Designing a minibinder for the YolD-like protein of Listeria grayi

How can a small helical protein cover a surface where oily and aromatic side chains lie among charged ones? It has to shield the former from water while leaving the latter a partner or access to solvent. That is the problem posed by this site, built of helices and loops, on the YolD-like protein of Listeria grayi.

The target sequence, which may be one domain of the protein: MEDIFNLSSQDTYTDRGMLKYNGFILKEHRDTLKEFERLYALVDKPVIDEQAMQENLQALKEAHADNRGVTVKVFQEANLRDYLTVTDRDSVLLRDYEGMGEILTLEWAVPVYFETDSQMVQFELPVEVMERIAFDDILEVY

The starting binder, 91 residues long: HRSQAELVRYAEALAERNERVGARARRYPELMQILQWALEFIELARPMLRDAERPDYSERHRDYLRPIAGQALDQARRYIEEAERRLAALQ

All structures here are computed, and every effect on binding is an estimate that no experiment has tested.

At the start, the binder's second helix lays W37, F41 and L44 along the target stretch from I25 to E37, while its third helix sets Y64 and I68 against target L39 and its neighbours. Each design mutates the parent sequence, meaning the best so far, and is compared with it.

What does L44I, in the binder's second helix, do?

Prediction: The mutation is harmless but brings no gain. Isoleucine keeps leucine's contacts with target F36 and E37 and adds L33, while binder M48 also reaches F36. Either isomer seems to fit, and the parent sequence stays.

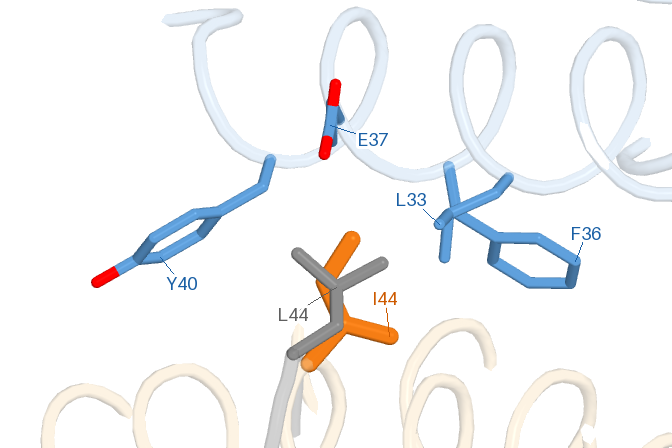
L44I beside target L33, F36 and E37, with the old side chain gray, the new one orange and target residues blue. Throughout, dashed lines are the polar contacts of just the one model drawn; some don't hold up in repeat predictions, and the text doesn't count them.

How does L31Y, earlier in that helix, fare?

Prediction: It ranks about the same and is not kept. Neither side chain touches the target steadily. The binder shifts, bringing its Y79 and E82 against target F5, to no evident benefit.

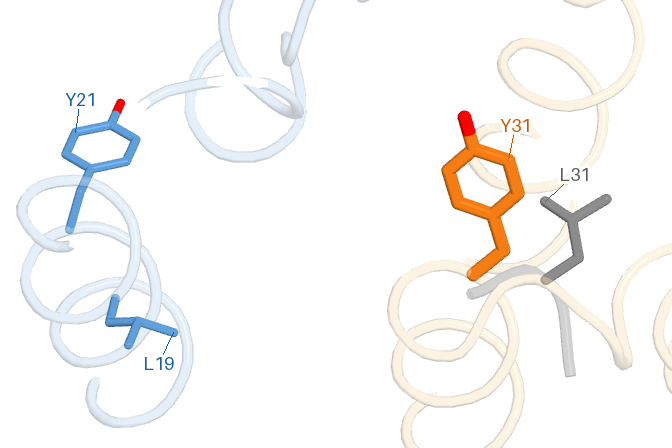
L31Y with target L19 and Y21.

What if F41L and L44I are made together?

Prediction: This design is expected to be a far weaker binder, and it cannot be placed reliably on the target. Binder F41 had lain against target H29, T32, L33 and F36. Since L44I alone is tolerated, F41L is the likely cause, perhaps because leucine cannot fill the ring's space.

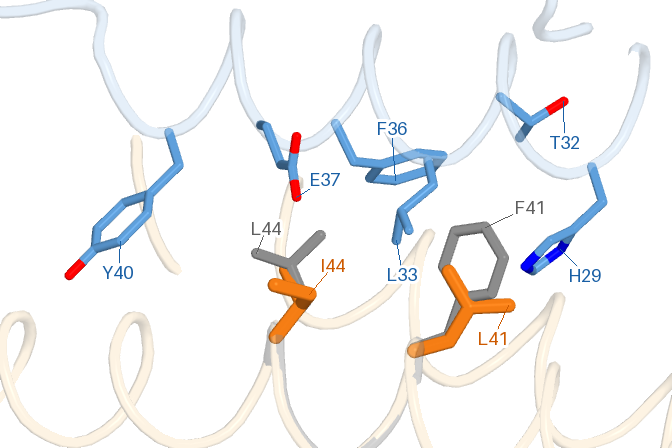
F41L and L44I, laid onto the parent pose, with target H29, L33 and F36.

Does E82D, in the third helix, matter?

Prediction: The modelled interaction holds level, so the parent sequence stays. The pose moves, but neither the longer acid nor the shorter one has a steady target partner.

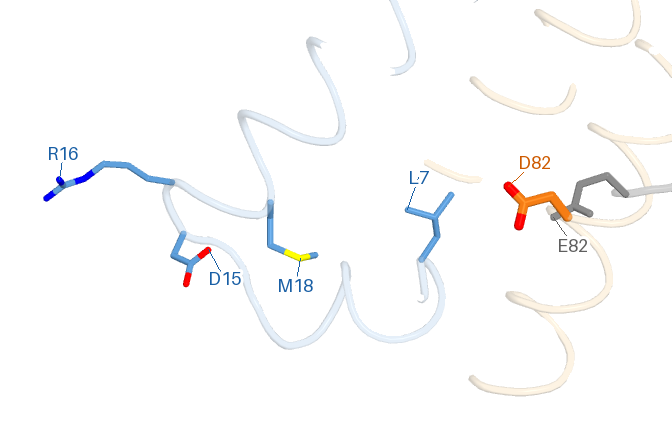
E82D with target D15, R16 and M18.

What comes of H61R, near the start of the third helix?

Prediction: Expected affinity hardly changes, and the mutation is left behind. Histidine hydrogen-bonds to the backbone of target L42 and rests against V43 and M100. In a shifted pose, arginine bonds to the backbone of both Y40 and L42 but gives up that packing, apparently an even trade.

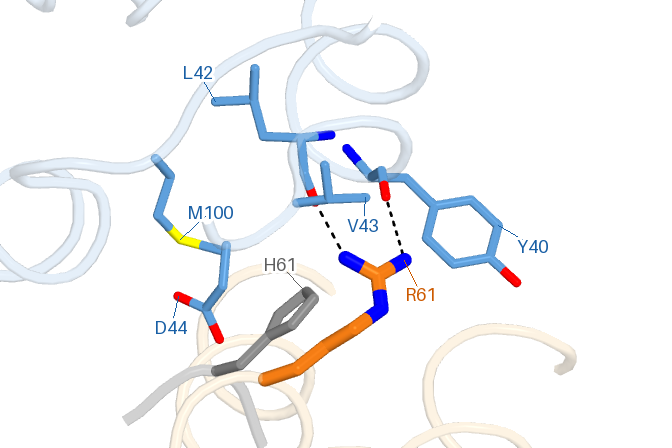
H61R with target Y40, L42, V43 and M100.

And R60K, one position earlier?

Prediction: The modelled interaction gets stronger, and R60K enters the parent sequence. Lysine keeps arginine's salt bridge to target D44 and hydrogen bond to the E98 backbone, and also packs against D44. As the binder shifts, its P67 meets target Y97 and its R86 bonds to target Y21. The shorter cation may allow a closer fit.

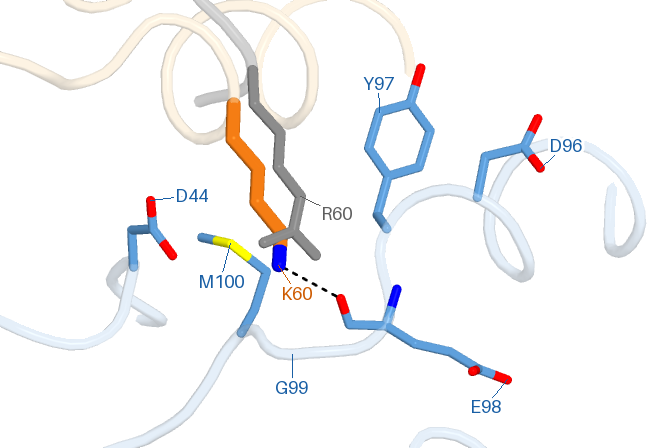
R60K with target D44, Y97 and E98.

What follows from Y64M, in the third helix?

Prediction: It is expected to reduce affinity. Methionine still touches target Y97 and M100, but loses tyrosine's packing with L39 and L42 and its hydrogen bond to the L39 backbone. Binder K60 also loses its salt bridge. The ring and hydroxyl probably tie together target segments that methionine cannot span.

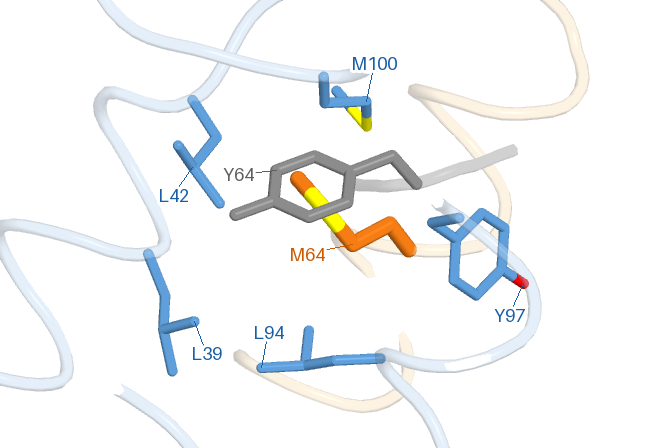
Y64M with target L39, L42, Y97 and M100.

How do D63I and Q75E, both in the third helix, work as a pair?

Prediction: The design ranks worse. Binder E75 gains packing with target T32 and F36 and a salt bridge to R89, while position 63 loses a backbone hydrogen bond to target Y97. Neither mutation can be blamed alone, but new contacts clearly need not improve a design.

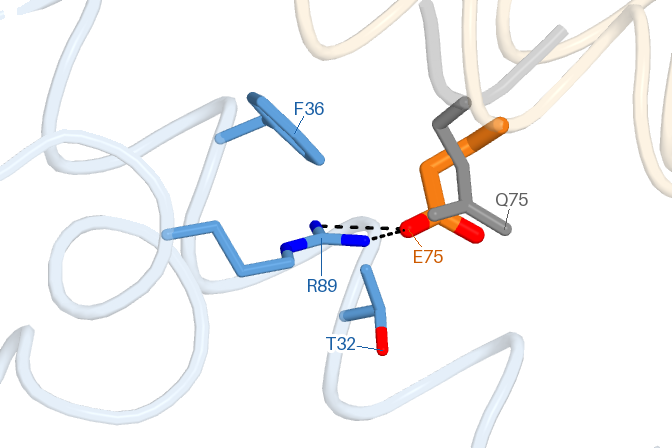
Q75E with target T32, F36 and R89.

What about Q75W by itself?

Prediction: The ranking barely moves, so glutamine stays. Where it had no steady contact, tryptophan reaches target M1, I4, T32 and F36. Hydrogen bonds from binder D63 and R86 disappear, which may offset the added packing.

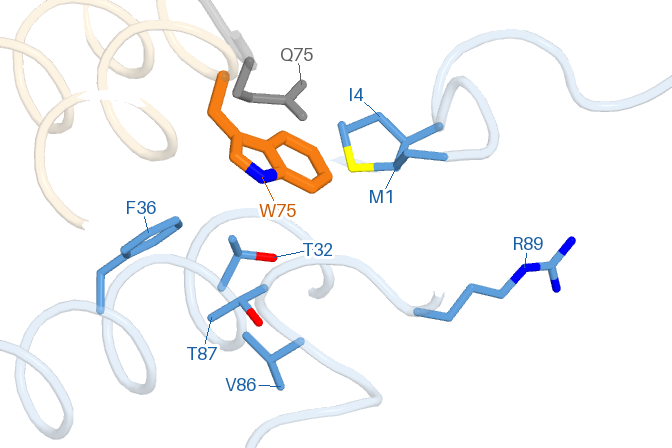
Q75W with target M1, I4, T32 and F36.

Back in the second helix, what is the effect of W37F?

Prediction: The swap is predicted to be harmless, though it is not adopted. Phenylalanine covers target I25, L26 and H29 as tryptophan does, suggesting that the smaller ring is enough for this patch.

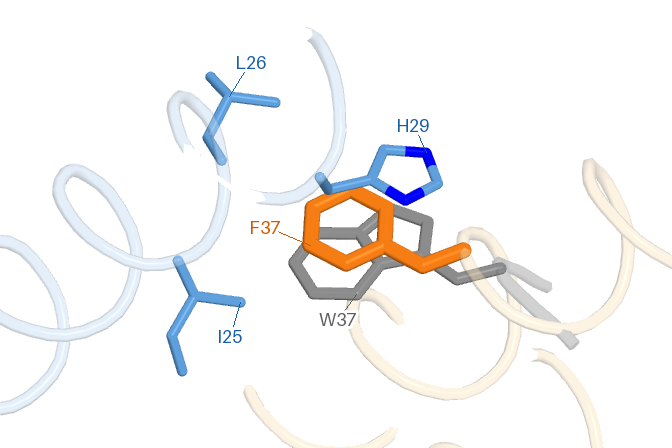
W37F with target I25, L26 and H29.

Where does P47W, further along that helix, lead?

Prediction: The modelled interaction gets much weaker. Proline sits against target Y40, whereas tryptophan finds no steady partner. The binder moves, losing the contacts of its D63 and P67 with target Y97. The bulky ring plausibly does not fit the original arrangement.

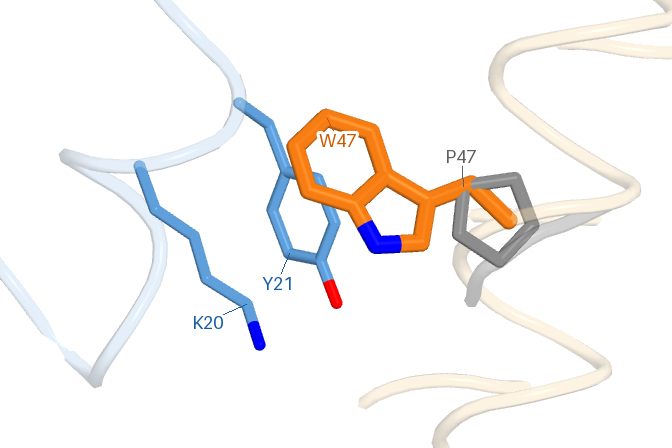
P47W, with the old binder laid onto the new pose, and target K20 and Y21.

What happens when E30Q accompanies F41V in the second helix?

Prediction: The pair ranks far worse, with no dependable placement on the target. Binder E30 only grazed target N22, while F41 was central. Losing the ring is the likelier cause, in line with the F41L design, though it is not isolated here.

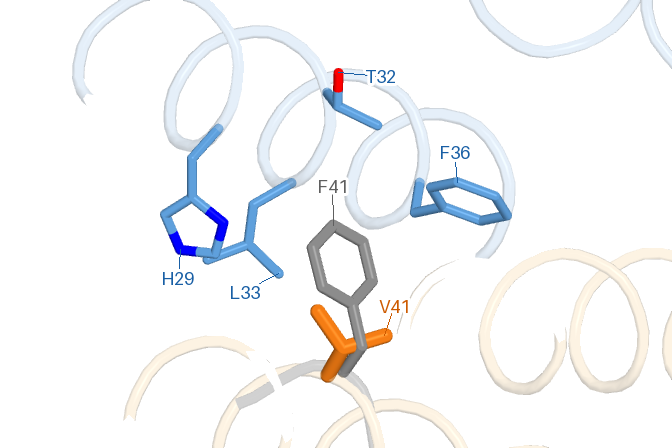
F41V, laid onto the parent pose, with target H29, T32, L33 and F36.

Does Q71R, in the third helix, change things?

Prediction: It is expected to bind about as well, and the parent sequence stands. Arginine keeps glutamine's contact with target F36 and extends to L93, an addition that seems to count for little.

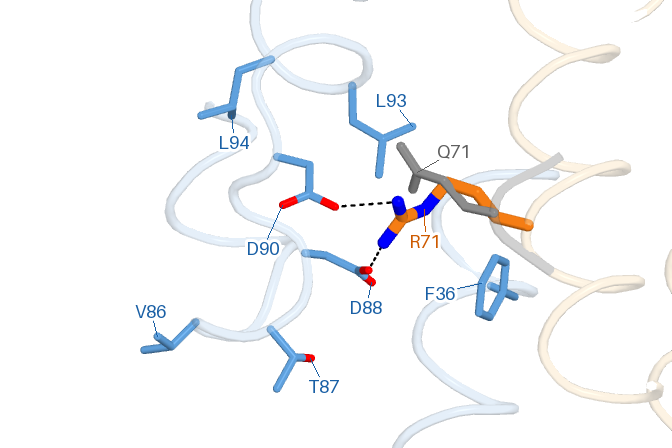
Q71R with target F36 and L93.

How does the second helix respond to E40F?

Prediction: The mutation is predicted to be very harmful, leaving the binder's position uncertain. Glutamate had touched and hydrogen-bonded to target H29. Phenylalanine cannot make that bond, and its bulk may also crowd the histidine.

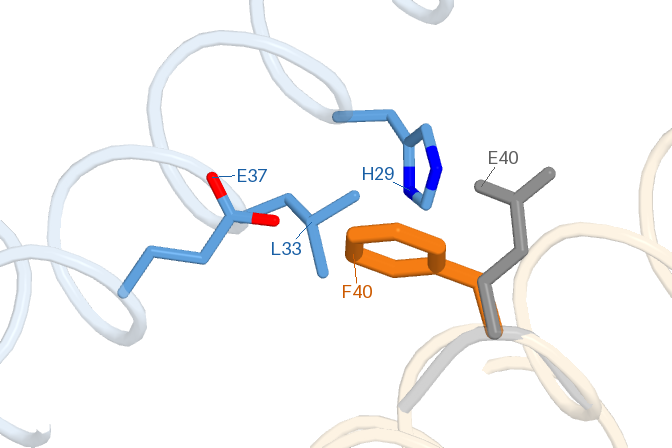
E40F, laid onto the parent pose, with target H29, L33 and E37.

What of Q33L in the second helix with E82Y in the third?

Prediction: A much weaker binder is expected, and no trustworthy complex emerges. In the parent, Q33 only brushes target N22 and E82 has no steady partner, so the contacts do not explain this result.

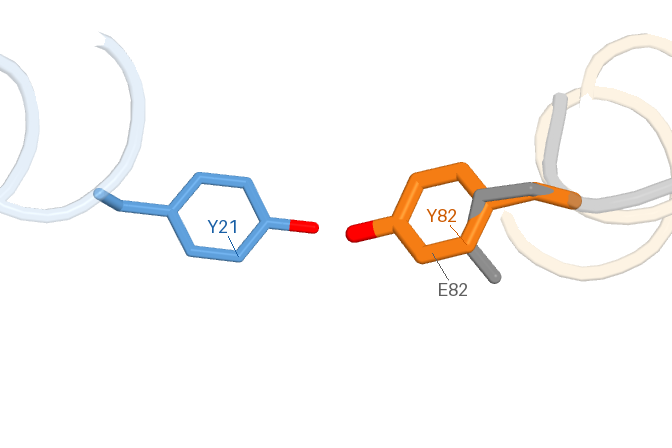
E82Y, laid onto the parent pose, with target Y21.

Suppose F41K is combined with P67D, in the third helix: what then?

Prediction: The pair is expected to reduce affinity sharply, and no convincing pose is found. Charges replace nonpolar side chains that lay against target L33 and F36, for F41, and target Y97, for P67. Burying charge is costly, and either mutation could contribute.

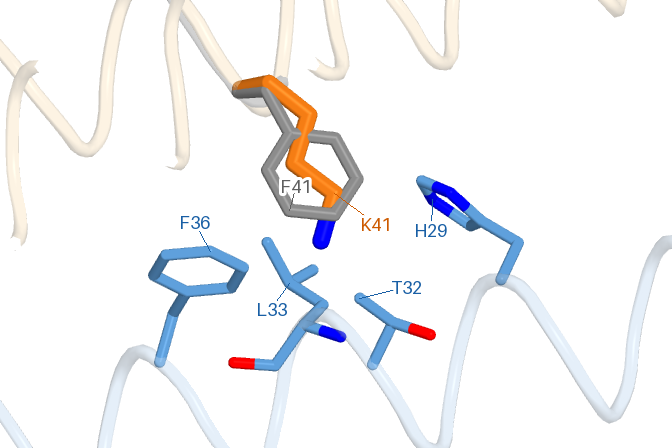
F41K, laid onto the parent pose, with target H29, L33 and F36.

What do P67F and A83V, both in the third helix, bring?

Prediction: Together they are expected to enhance affinity, and both join the parent sequence. Proline touched only target Y97, whereas phenylalanine, in a shifted pose, spreads over R89, V92, L93 and Y97. Binder K60 also gains contact with that tyrosine. Position 83 has no steady target contact before or after, so the ring is the more plausible contributor, although neither mutation is tested alone.

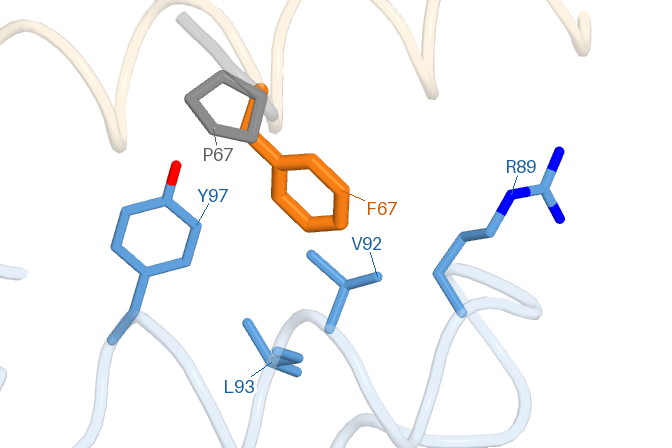
P67F with target R89, V92, L93 and Y97.

How does E40Q in the second helix fare with R86I in the third?

Prediction: The modelled interaction gets weaker, and the pair is dropped. Glutamine retains the hydrogen bond to target H29, and isoleucine meets target Y13 where arginine skimmed Y21, but binder F67 loses target V92. That loss or either removed charge might be responsible.

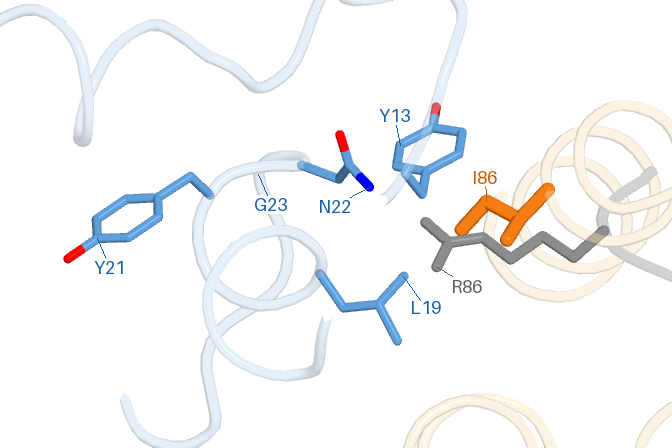
R86I with target Y13 and Y21.

The best design overall carries R60K, P67F and A83V, and it ranks far better than the start.

Its sequence: HRSQAELVRYAEALAERNERVGARARRYPELMQILQWALEFIELARPMLRDAERPDYSEKHRDYLRFIAGQALDQARRYIEEVERRLAALQ

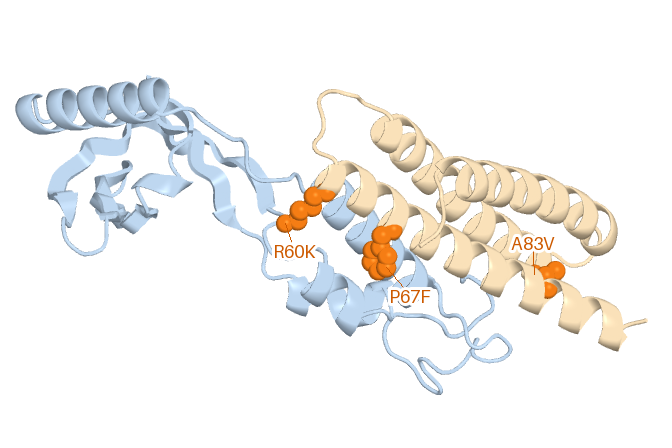
The final complex, with the target pale blue, the binder pale orange and the side chains changed by R60K, P67F and A83V as orange spheres.

What, then, does this target want? In the binder's second helix, the predictions favor phenylalanine at 41 against target H29, T32, L33 and F36, flanked by tryptophan or phenylalanine at 37 and leucine or isoleucine at 44. They also favor keeping glutamate at 40 as a partner for target H29, and compact proline at 47 beside target Y40.

In the third helix, they favor lysine at 60 for target D44, tyrosine at 64 to span target L39 and Y97, and phenylalanine at 67 on the patch around target V92 and L93, accompanied by valine at 83. They argue against smaller or charged residues at 41, large rings at 40 or 47, methionine at 64, and the unexplained pairing of Q33L with E82Y. Extra contacts from positions 71 and 75 bring no predicted gain, so touching more of this target is not enough by itself.